Side-chain replacements in a minibinder against a phage tail assembly chaperone

The target was a phage tail assembly chaperone from Peptostreptococcus.

Target sequence: MENTDKKADKVIKKLTTAEILGRRDDFRKRSGLTQELFIPELGYSVSFRKPTSEECRISFGMDDDMSDLYILSECMTEPNLKDPELLKEFGCIDSPLDIVEKIFSAGEVYNIALSIMTFAGYTSKYDTVDELKNK

Starting binder sequence: MVEKEKVRELFNEAIEQIPEENQEEARKILDEFLEKSGGKIGILKIFKAFSEVIELAEPPVAKKLANELSEFLSSN

Predicted starting complex, target first:
């Protein structure tokens, strides 16, 4: 397995229990990692984290027009779409998810939601180690 | 959001790749999903419903279908 060419050895490291324990703080931080995405129509970037399994489950149970809004509201880290001053200014205190479409167009919501799910790994293609050795 | 008819087309192509004995169940999943959906469907709902269909496929086909979903969503 590790007797492949040197390029494969550099790319493919095996995750062991000892490695996780030795780097436990790094593994604990993974859920907090964010991605920054440029929104061309606005000329600004936004940042988001990965949804938790619970957040995905909640979103899956919502109406079509609400599920993507919920994911943006929960996962966006900057801007903070739950900021009380922001919600008050846009009249969304009683209906907080309304803020999402006050800020973003329908197309932007689509593309941001897709980017969040992509960042979470829902669109990832996994290869076996043997598949990667075929280049 | 994605047009319902494009979503139906995606699912119909996926269902053809599922073992024949599971296709009726997959069509029931699709019919119920589309009945509850409006004319356009959000990303999260598509992921959820399609994952239920993928579970009815054999593993090599399930991997292929996951790739097809990713490609579909990226092109819309």
């Amino acid at each position: 397995m590790e007797n492949t060419d040197k390029k494969a050895d550099k790319v493919i490291k095996k995750l062991t229990t000892a490695e996780i324990l030795g780097r436990r703080d790094d593994f604990r931080k993974r859920s907090g990692l964010t991605q920054e995405l440029f929104i061309p129509e606005l000329g600004y970037s936004v940042s988001f984290r990965k949804p938790t399994s619970e957040e995905c489950r909640i979103s899956f149970g919502m109406d079509d027009d609400m599920s993507d809004l919920y994911i943006l509201s929960e996962c966006m880290t900057e801007p903070n779409l739950k900021d009380p001053e922001l919600l008050k200014e846009f009249g969304c205190i009683d209906s907080p998810l309304d803020i999402v479409e006050k800020i973003f167009s329908a197309g932007e919501v689509y593309n941001i939601a897709l980017s969040i799910m992509t960042f979470a790994g829902y669109t990832s293609k996994y290869d076996t180690v043997d598949e990667l050795k075929n280049k | 959001m994605v047009e319902k008819e494009k979503v139906r087309e995606l699912f119909n192509e996926a269902i053809e790749q599922i073992p024949e004995e599971n296709q009726e169940e997959a069509r029931k999943i699709l019919d119920e999903f589309l009945e509850k959906s409006g004319g356009k469907i959000g990303i999260l709902k598509i992921f959820k419903a399609f994952s239920e269909v993928i579970e009815l496929a054999e593993p090599p086909v399930a991997k292929k279908l996951a790739n097809e979903l990713s490609e579909f969503l990226s092109s819309n």

All structures and binding changes described here were predicted by computation, and none was observed in an experiment.

1. The starting design served as the template, the best design so far, for N76I. The binder's C-terminal Asn76 only grazed target Tyr110. The mutant was predicted to underperform the template and was set aside. It could not be placed reliably on the target, so no contacts explained the loss.

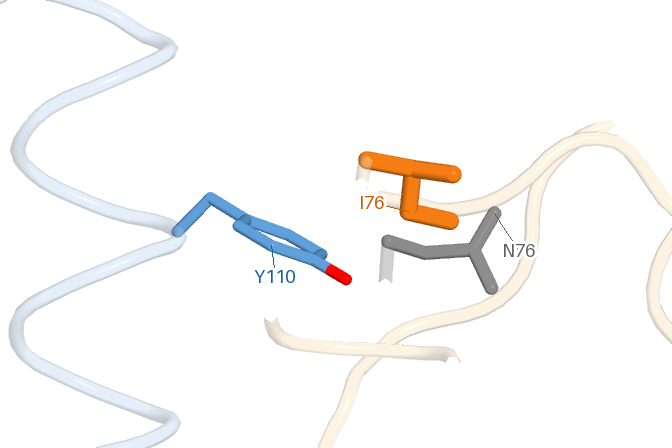
N76I beside target Tyr110, with the old side chain in gray, the new one in orange and the target in blue. In every panel, a dashed line is a polar contact in that particular model; the description keeps to bonds found in a majority of the models.

2. I43V shortened a side chain in the binder's third helix. Ile43 lay against target Tyr110 and Ala113 and made a backbone hydrogen bond to Asp68. Predicted engagement with the target intensified, and the mutant became the template. Val43 kept these contacts and added target Leu114. Valine retains the branched shape of isoleucine with one carbon fewer, which may have let the helix settle more closely into this nonpolar patch.

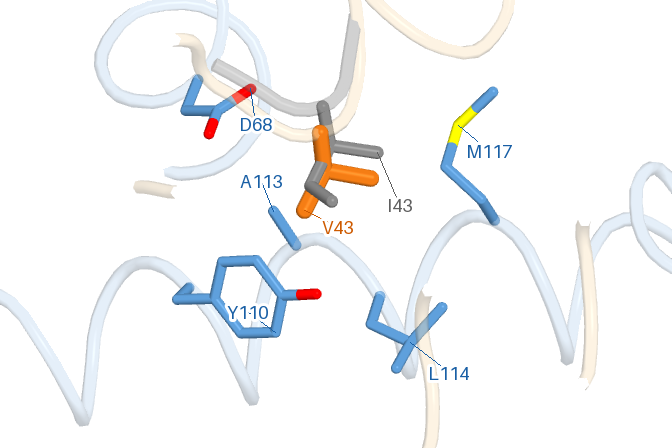
I43V with target Asp68, Tyr110, Ala113, Leu114 and Met117.

3. L44R introduced a positive charge at the next binder position. Leu44 rested on target Phe60, Asp68, Ile71 and Met117, and its backbone was also hydrogen bonded to Asp68. The replacement left a far weaker predicted binder, which was discarded. No dependable bound arrangement emerged. Despite the nearby aspartate, the site was largely hydrophobic, and burying a charge there probably cost too much.

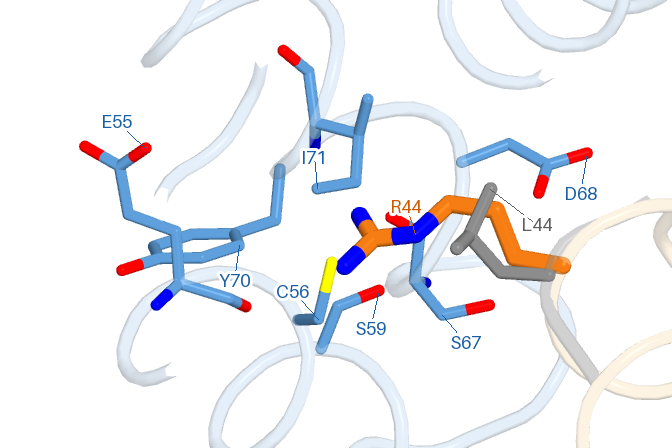
L44R, superimposed on the template's pose, near target Cys56, Ser59, Ser67, Asp68 and Ile71.

4. V43F put an aromatic ring where binder Val43 met target Tyr110, Ala113 and Leu114. The modelled grip loosened greatly, and valine was retained. The mutant had no well-defined position on the target. A rigid ring was probably too large for the space and may have held the binder's backbone away from target Asp68.

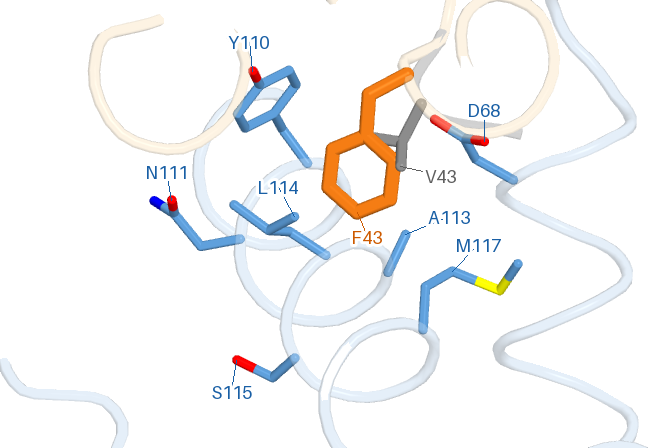
V43F, superimposed on the template's pose, with target Asp68, Tyr110, Ala113 and Leu114.

5. N76G removed the side chain of binder Asn76, which brushed target Tyr110. The mutant fell short of the template in the prediction and was not kept. Gly76 made the same faint contact, so the contacts offered no explanation, although glycine may have made the chain end more mobile.

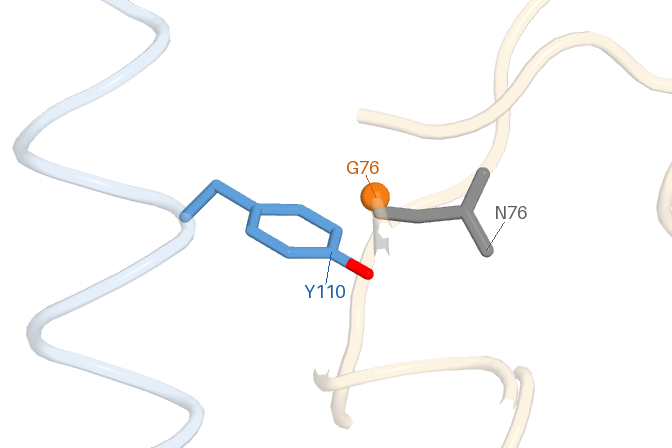
N76G beside target Tyr110.

6. L44F enlarged the binder leucine that lay among target Phe60, Asp68, Ile71 and Met117. Computed engagement faded, and the template stood. Phe44 kept the backbone hydrogen bond and the hydrophobic partners but packed against target Ala113 in place of Asp68. Nearby, binder Val43 gained target Met117, while binder Phe47 gained target Phe60 and lost Thr123. The ring apparently fitted only by shifting its neighbors, and the new contacts did not amount to a better fit.

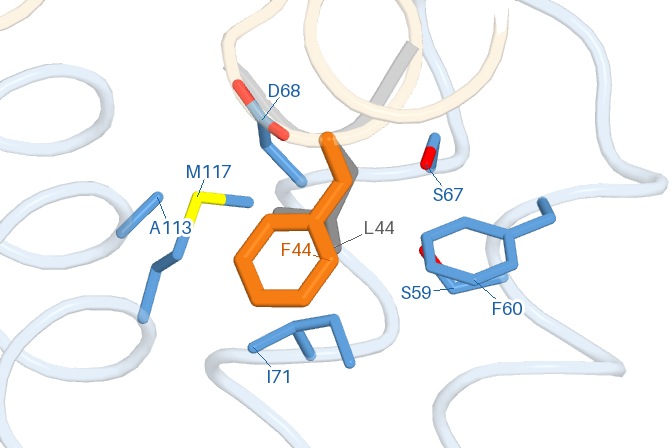
L44F with target Phe60, Asp68, Ile71, Ala113 and Met117.

7. K45N exchanged a long, charged side chain in the third helix for a short amide. Binder Lys45 formed a salt bridge with target Asp64, donated a hydrogen bond to the backbone of Met62, and lay along Phe60, Asp64 and Ser67. The result was a weaker predicted binder, so lysine stayed. Asn45 touched and hydrogen bonded only to target Asp64, and binder Gly38 lost its backbone hydrogen bond to that residue. Both the reach and the charge of lysine probably mattered.

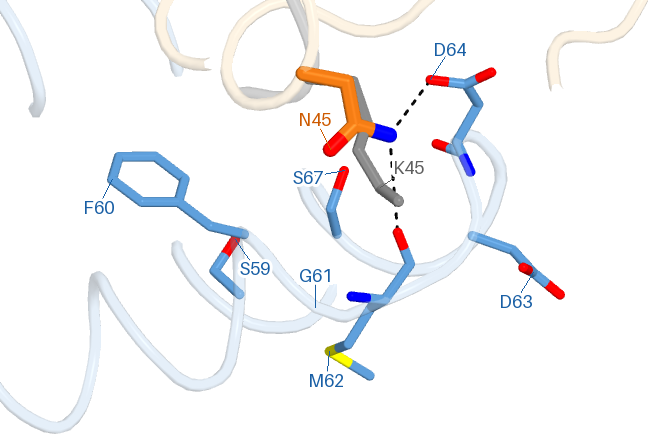
K45N with target Phe60, Met62, Asp64 and Ser67.

8. S37N and L44N were made together. Binder Ser37, in a loop, was hydrogen bonded to target Asp64, while binder Leu44 occupied the site lined by target Phe60, Ile71 and Met117. The predicted grip slackened sharply, and both replacements were dropped. No trustworthy complex was obtained. A polar amide in the hydrophobic site was a plausible cause, but its effect could not be separated from that of S37N.

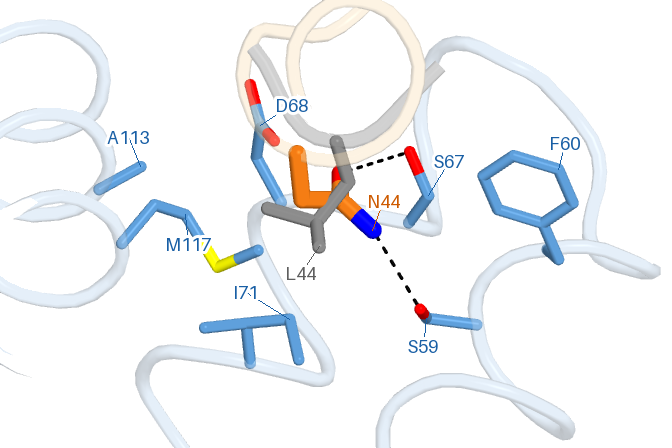
L44N with target Phe60, Asp68, Ile71 and Met117.

9. K48R preserved the charge of binder Lys48, which leaned on target Phe60 from the third helix. The mutant was computed to do worse than the template and was set aside. Arg48 still lay against Phe60, so the contacts did not reveal why this conservative replacement was unfavorable.

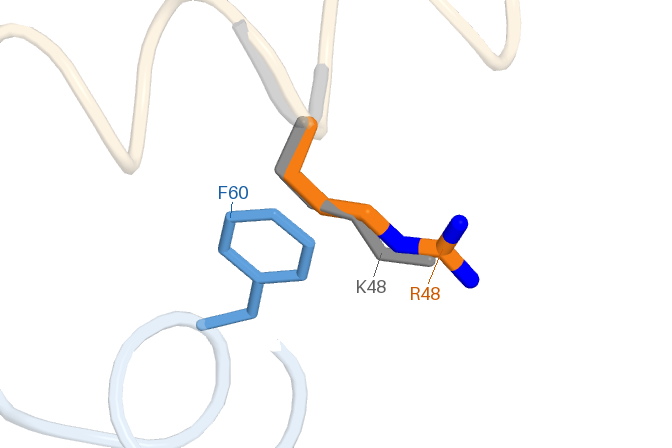
K48R beside target Phe60.

10. V43A cut binder Val43, which touched target Tyr110, Ala113 and Leu114, back to a methyl group. Predicted engagement fell steeply, and the template was unchanged. The mutant found no reliable seat on the target. Alanine was probably too small to fill the patch, and together with the isoleucine and phenylalanine results this suggested a narrow preference for the size of valine.

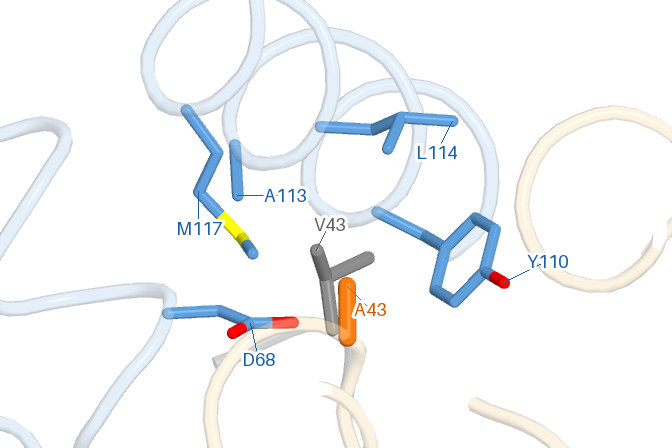
V43A with target Asp68, Tyr110, Ala113 and Leu114.

11. F47I replaced a ring in the third helix with a branched aliphatic side chain. Binder Phe47 had contacted target Met117, Tyr122 and Thr123. The replacement gave a stronger predicted binder, which became the template. Ile47 packed only against Met117, so added contacts could not account for the gain. Its compact shape may have let the rest of the helix sit more comfortably.

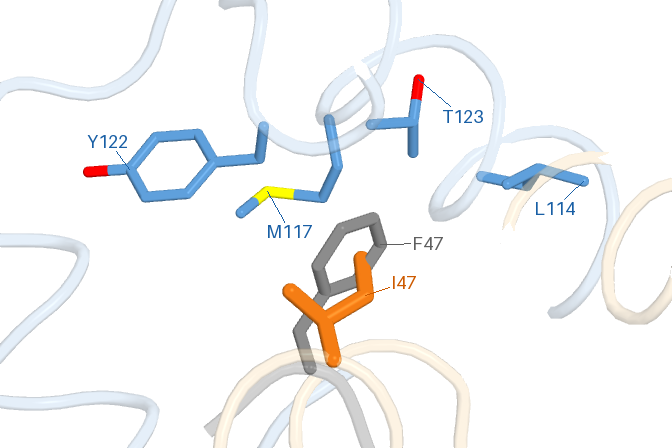
F47I with target Leu114, Met117, Tyr122 and Thr123.

12. I47V was combined with N76L. Binder Ile47 rested on target Met117, and binder Asn76 skimmed target Tyr110. The modelled grip became much looser, and neither replacement was kept. The bound arrangement was too uncertain to read. Valine may have been too short to pack well on Met117, but a hydrophobic residue at position 76 had already been unfavorable in N76I, so either replacement could have contributed.

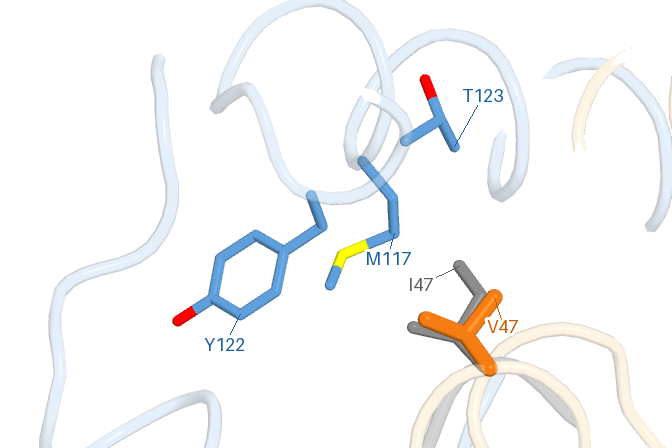
I47V, superimposed on the template's pose, with target Met117, Tyr122 and Thr123.

13. I47A removed most of the side chain with which binder Ile47 met target Met117. The mutant was predicted to perform far below the template and was discarded. It yielded no credible placement on the target. The earlier gain from isoleucine thus did not mean that smaller was always better, and the position seemed to need enough bulk to cover the methionine.

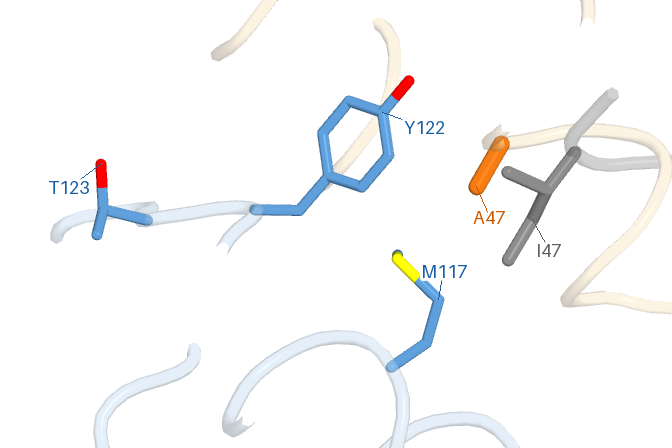
I47A with target Met117, Tyr122 and Thr123.

14. I47M placed an unbranched side chain of similar volume where binder Ile47 touched target Met117. Computed engagement weakened, and isoleucine stayed. Met47 still contacted Met117, leaving the difference unexplained by contacts alone. The more flexible methionine may have paid a greater price to be held in place.

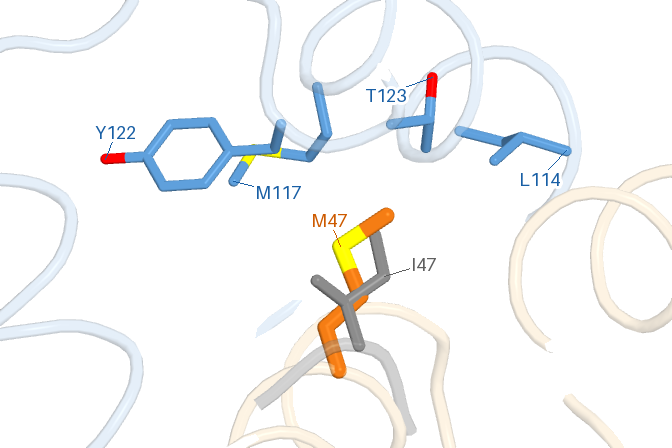
I47M with target Leu114, Met117, Tyr122 and Thr123.

15. L73K introduced a charge in the binder's fourth helix, where Leu73 lay against target Leu114 and made a backbone hydrogen bond to Tyr110. The mutant was expected to be a much weaker binder and was not carried forward. Its position on the target was unresolved. Lysine could in principle supply the same backbone bond, so the loss more likely came from disrupting the hydrophobic contact between the leucines.

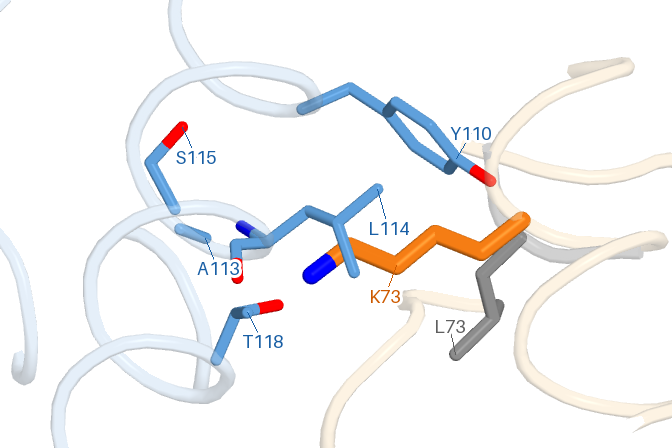
L73K, superimposed on the template's pose, with target Tyr110, Ala113, Leu114 and Thr118.

16. V43R placed arginine where binder Val43 packed against target Tyr110, Ala113 and Leu114 and bonded through its backbone to Asp68. The predicted grip loosened severely, and valine again remained. No dependable complex was found. Arginine was probably both too large and too polar, and as at position 44, the nearby aspartate did not appear to compensate.

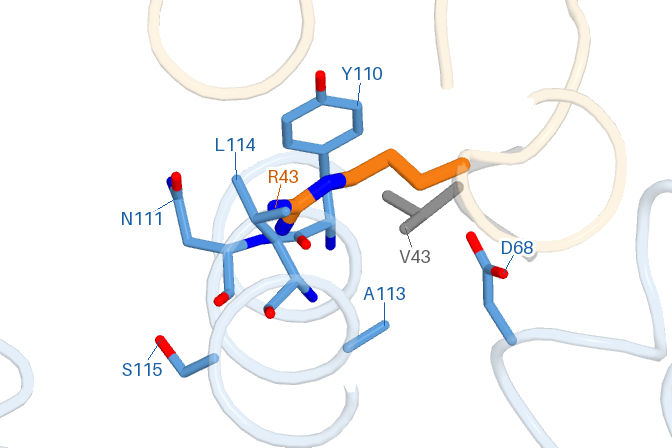
V43R, superimposed on the template's pose, with target Asp68, Tyr110, Ala113 and Leu114.

17. L44M and N76Q each lengthened a binder side chain while keeping its character. In this template Leu44 contacted target Phe60, Ser67, Asp68, Ile71 and Met117, and binder Asn76 scarcely reached target Tyr110. The mutant was predicted to outperform the template and took its place. Met44 kept all of leucine's partners and the backbone hydrogen bond to Asp68, while Gln76 now packed against Tyr110. Methionine may have adapted better to the site, and glutamine may have gained from its reach, but neither was tested alone.

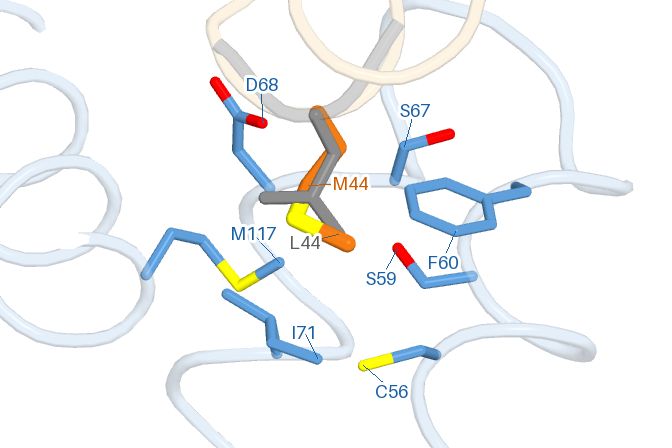
L44M with target Phe60, Ser67, Asp68, Ile71 and Met117.

18. I54Q made a position farther along the third helix polar. Binder Ile54 had only a glancing contact with target Lys125. Predicted engagement strengthened, and the mutant became the template. Gln54 made no consistent contact with the target, so the gain had no direct explanation at the interface. A polar side chain may simply have suited this peripheral position better.

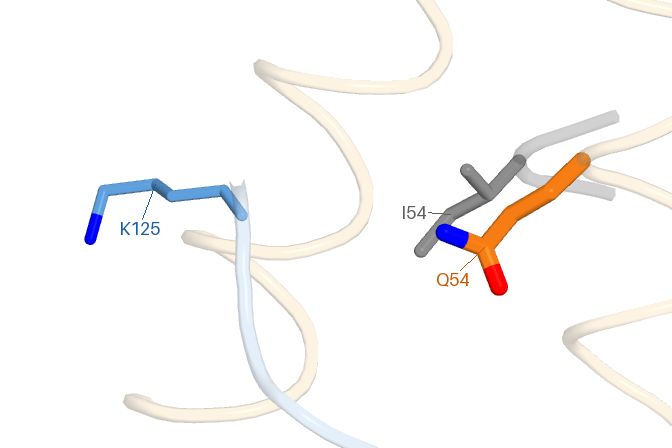
I54Q near target Lys125.

19. M1A was paired with A66L. The binder's N-terminal Met1 lay on target Asp64, and its Ala66, in the fourth helix, lightly touched target Thr123 and Ser124. The modelled grip stayed about the same, and the template was retained. Ala1 merely grazed target Tyr110, whereas Leu66 packed against target Thr123 and Ser124. The backbone hydrogen bond to target Asp64 passed from binder Gly38 to Gly42, and binder Lys63 lost a salt bridge with target Asp127. Gains and losses may have cancelled.

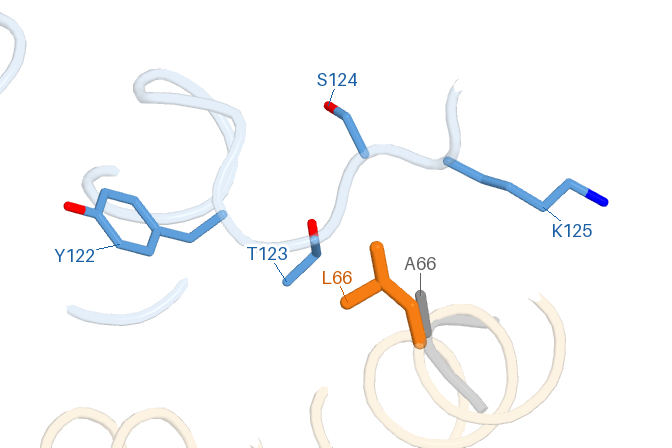
A66L with target Tyr122, Thr123, Ser124 and Lys125.

The best design was mutant 18, which carried I43V, L44M, F47I, I54Q and N76Q. It was predicted to bind far better than the starting design, and its interface was modelled with confidence.

Final binder sequence: MVEKEKVRELFNEAIEQIPEENQEEARKILDEFLEKSGGKIGVMKIIKAFSEVQELAEPPVAKKLANELSEFLSSQ

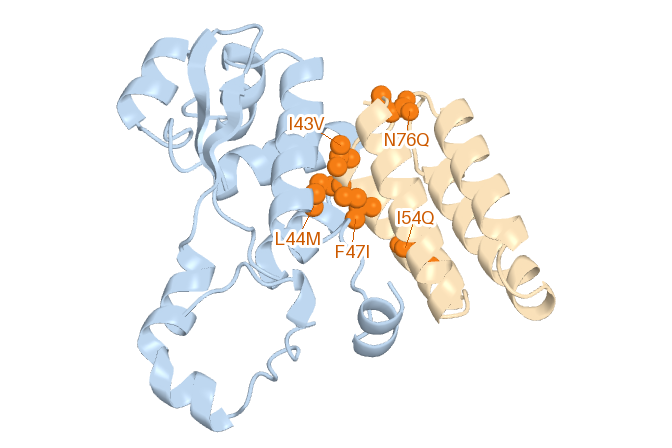
The final complex, with the target in pale blue, the binder in pale orange and the side chains that differ from the start as orange spheres.

The predictions favored a binder whose third helix presented closely fitted hydrophobic side chains to the target. Position 43 did best with valine against target Tyr110, Ala113 and Leu114. Position 44 suited leucine or methionine among target Phe60, Ile71 and Met117, and the backbone at both positions bonded to target Asp68. Position 47 did best with isoleucine against target Met117, also reaching Tyr122 in the final design. From the fourth helix, binder Leu73 extended this nonpolar surface onto target Leu114.

Around that core, the predictions favored polar residues on the binder: lysine at 45 to reach target Asp64 and the Met62 backbone, lysine over arginine at 48 beside target Phe60, and glutamine at the peripheral position 54. The best design also placed Gln76 on target Tyr110, a replacement assessed only alongside L44M, and paired its unvaried Lys63 with target Asp127 and Glu131. The choices to avoid, by these predictions, were a positive charge at 43, 44 or 73, phenylalanine at 43, 44 or 47, alanine at 43 or 47, and isoleucine or glycine at the C-terminus.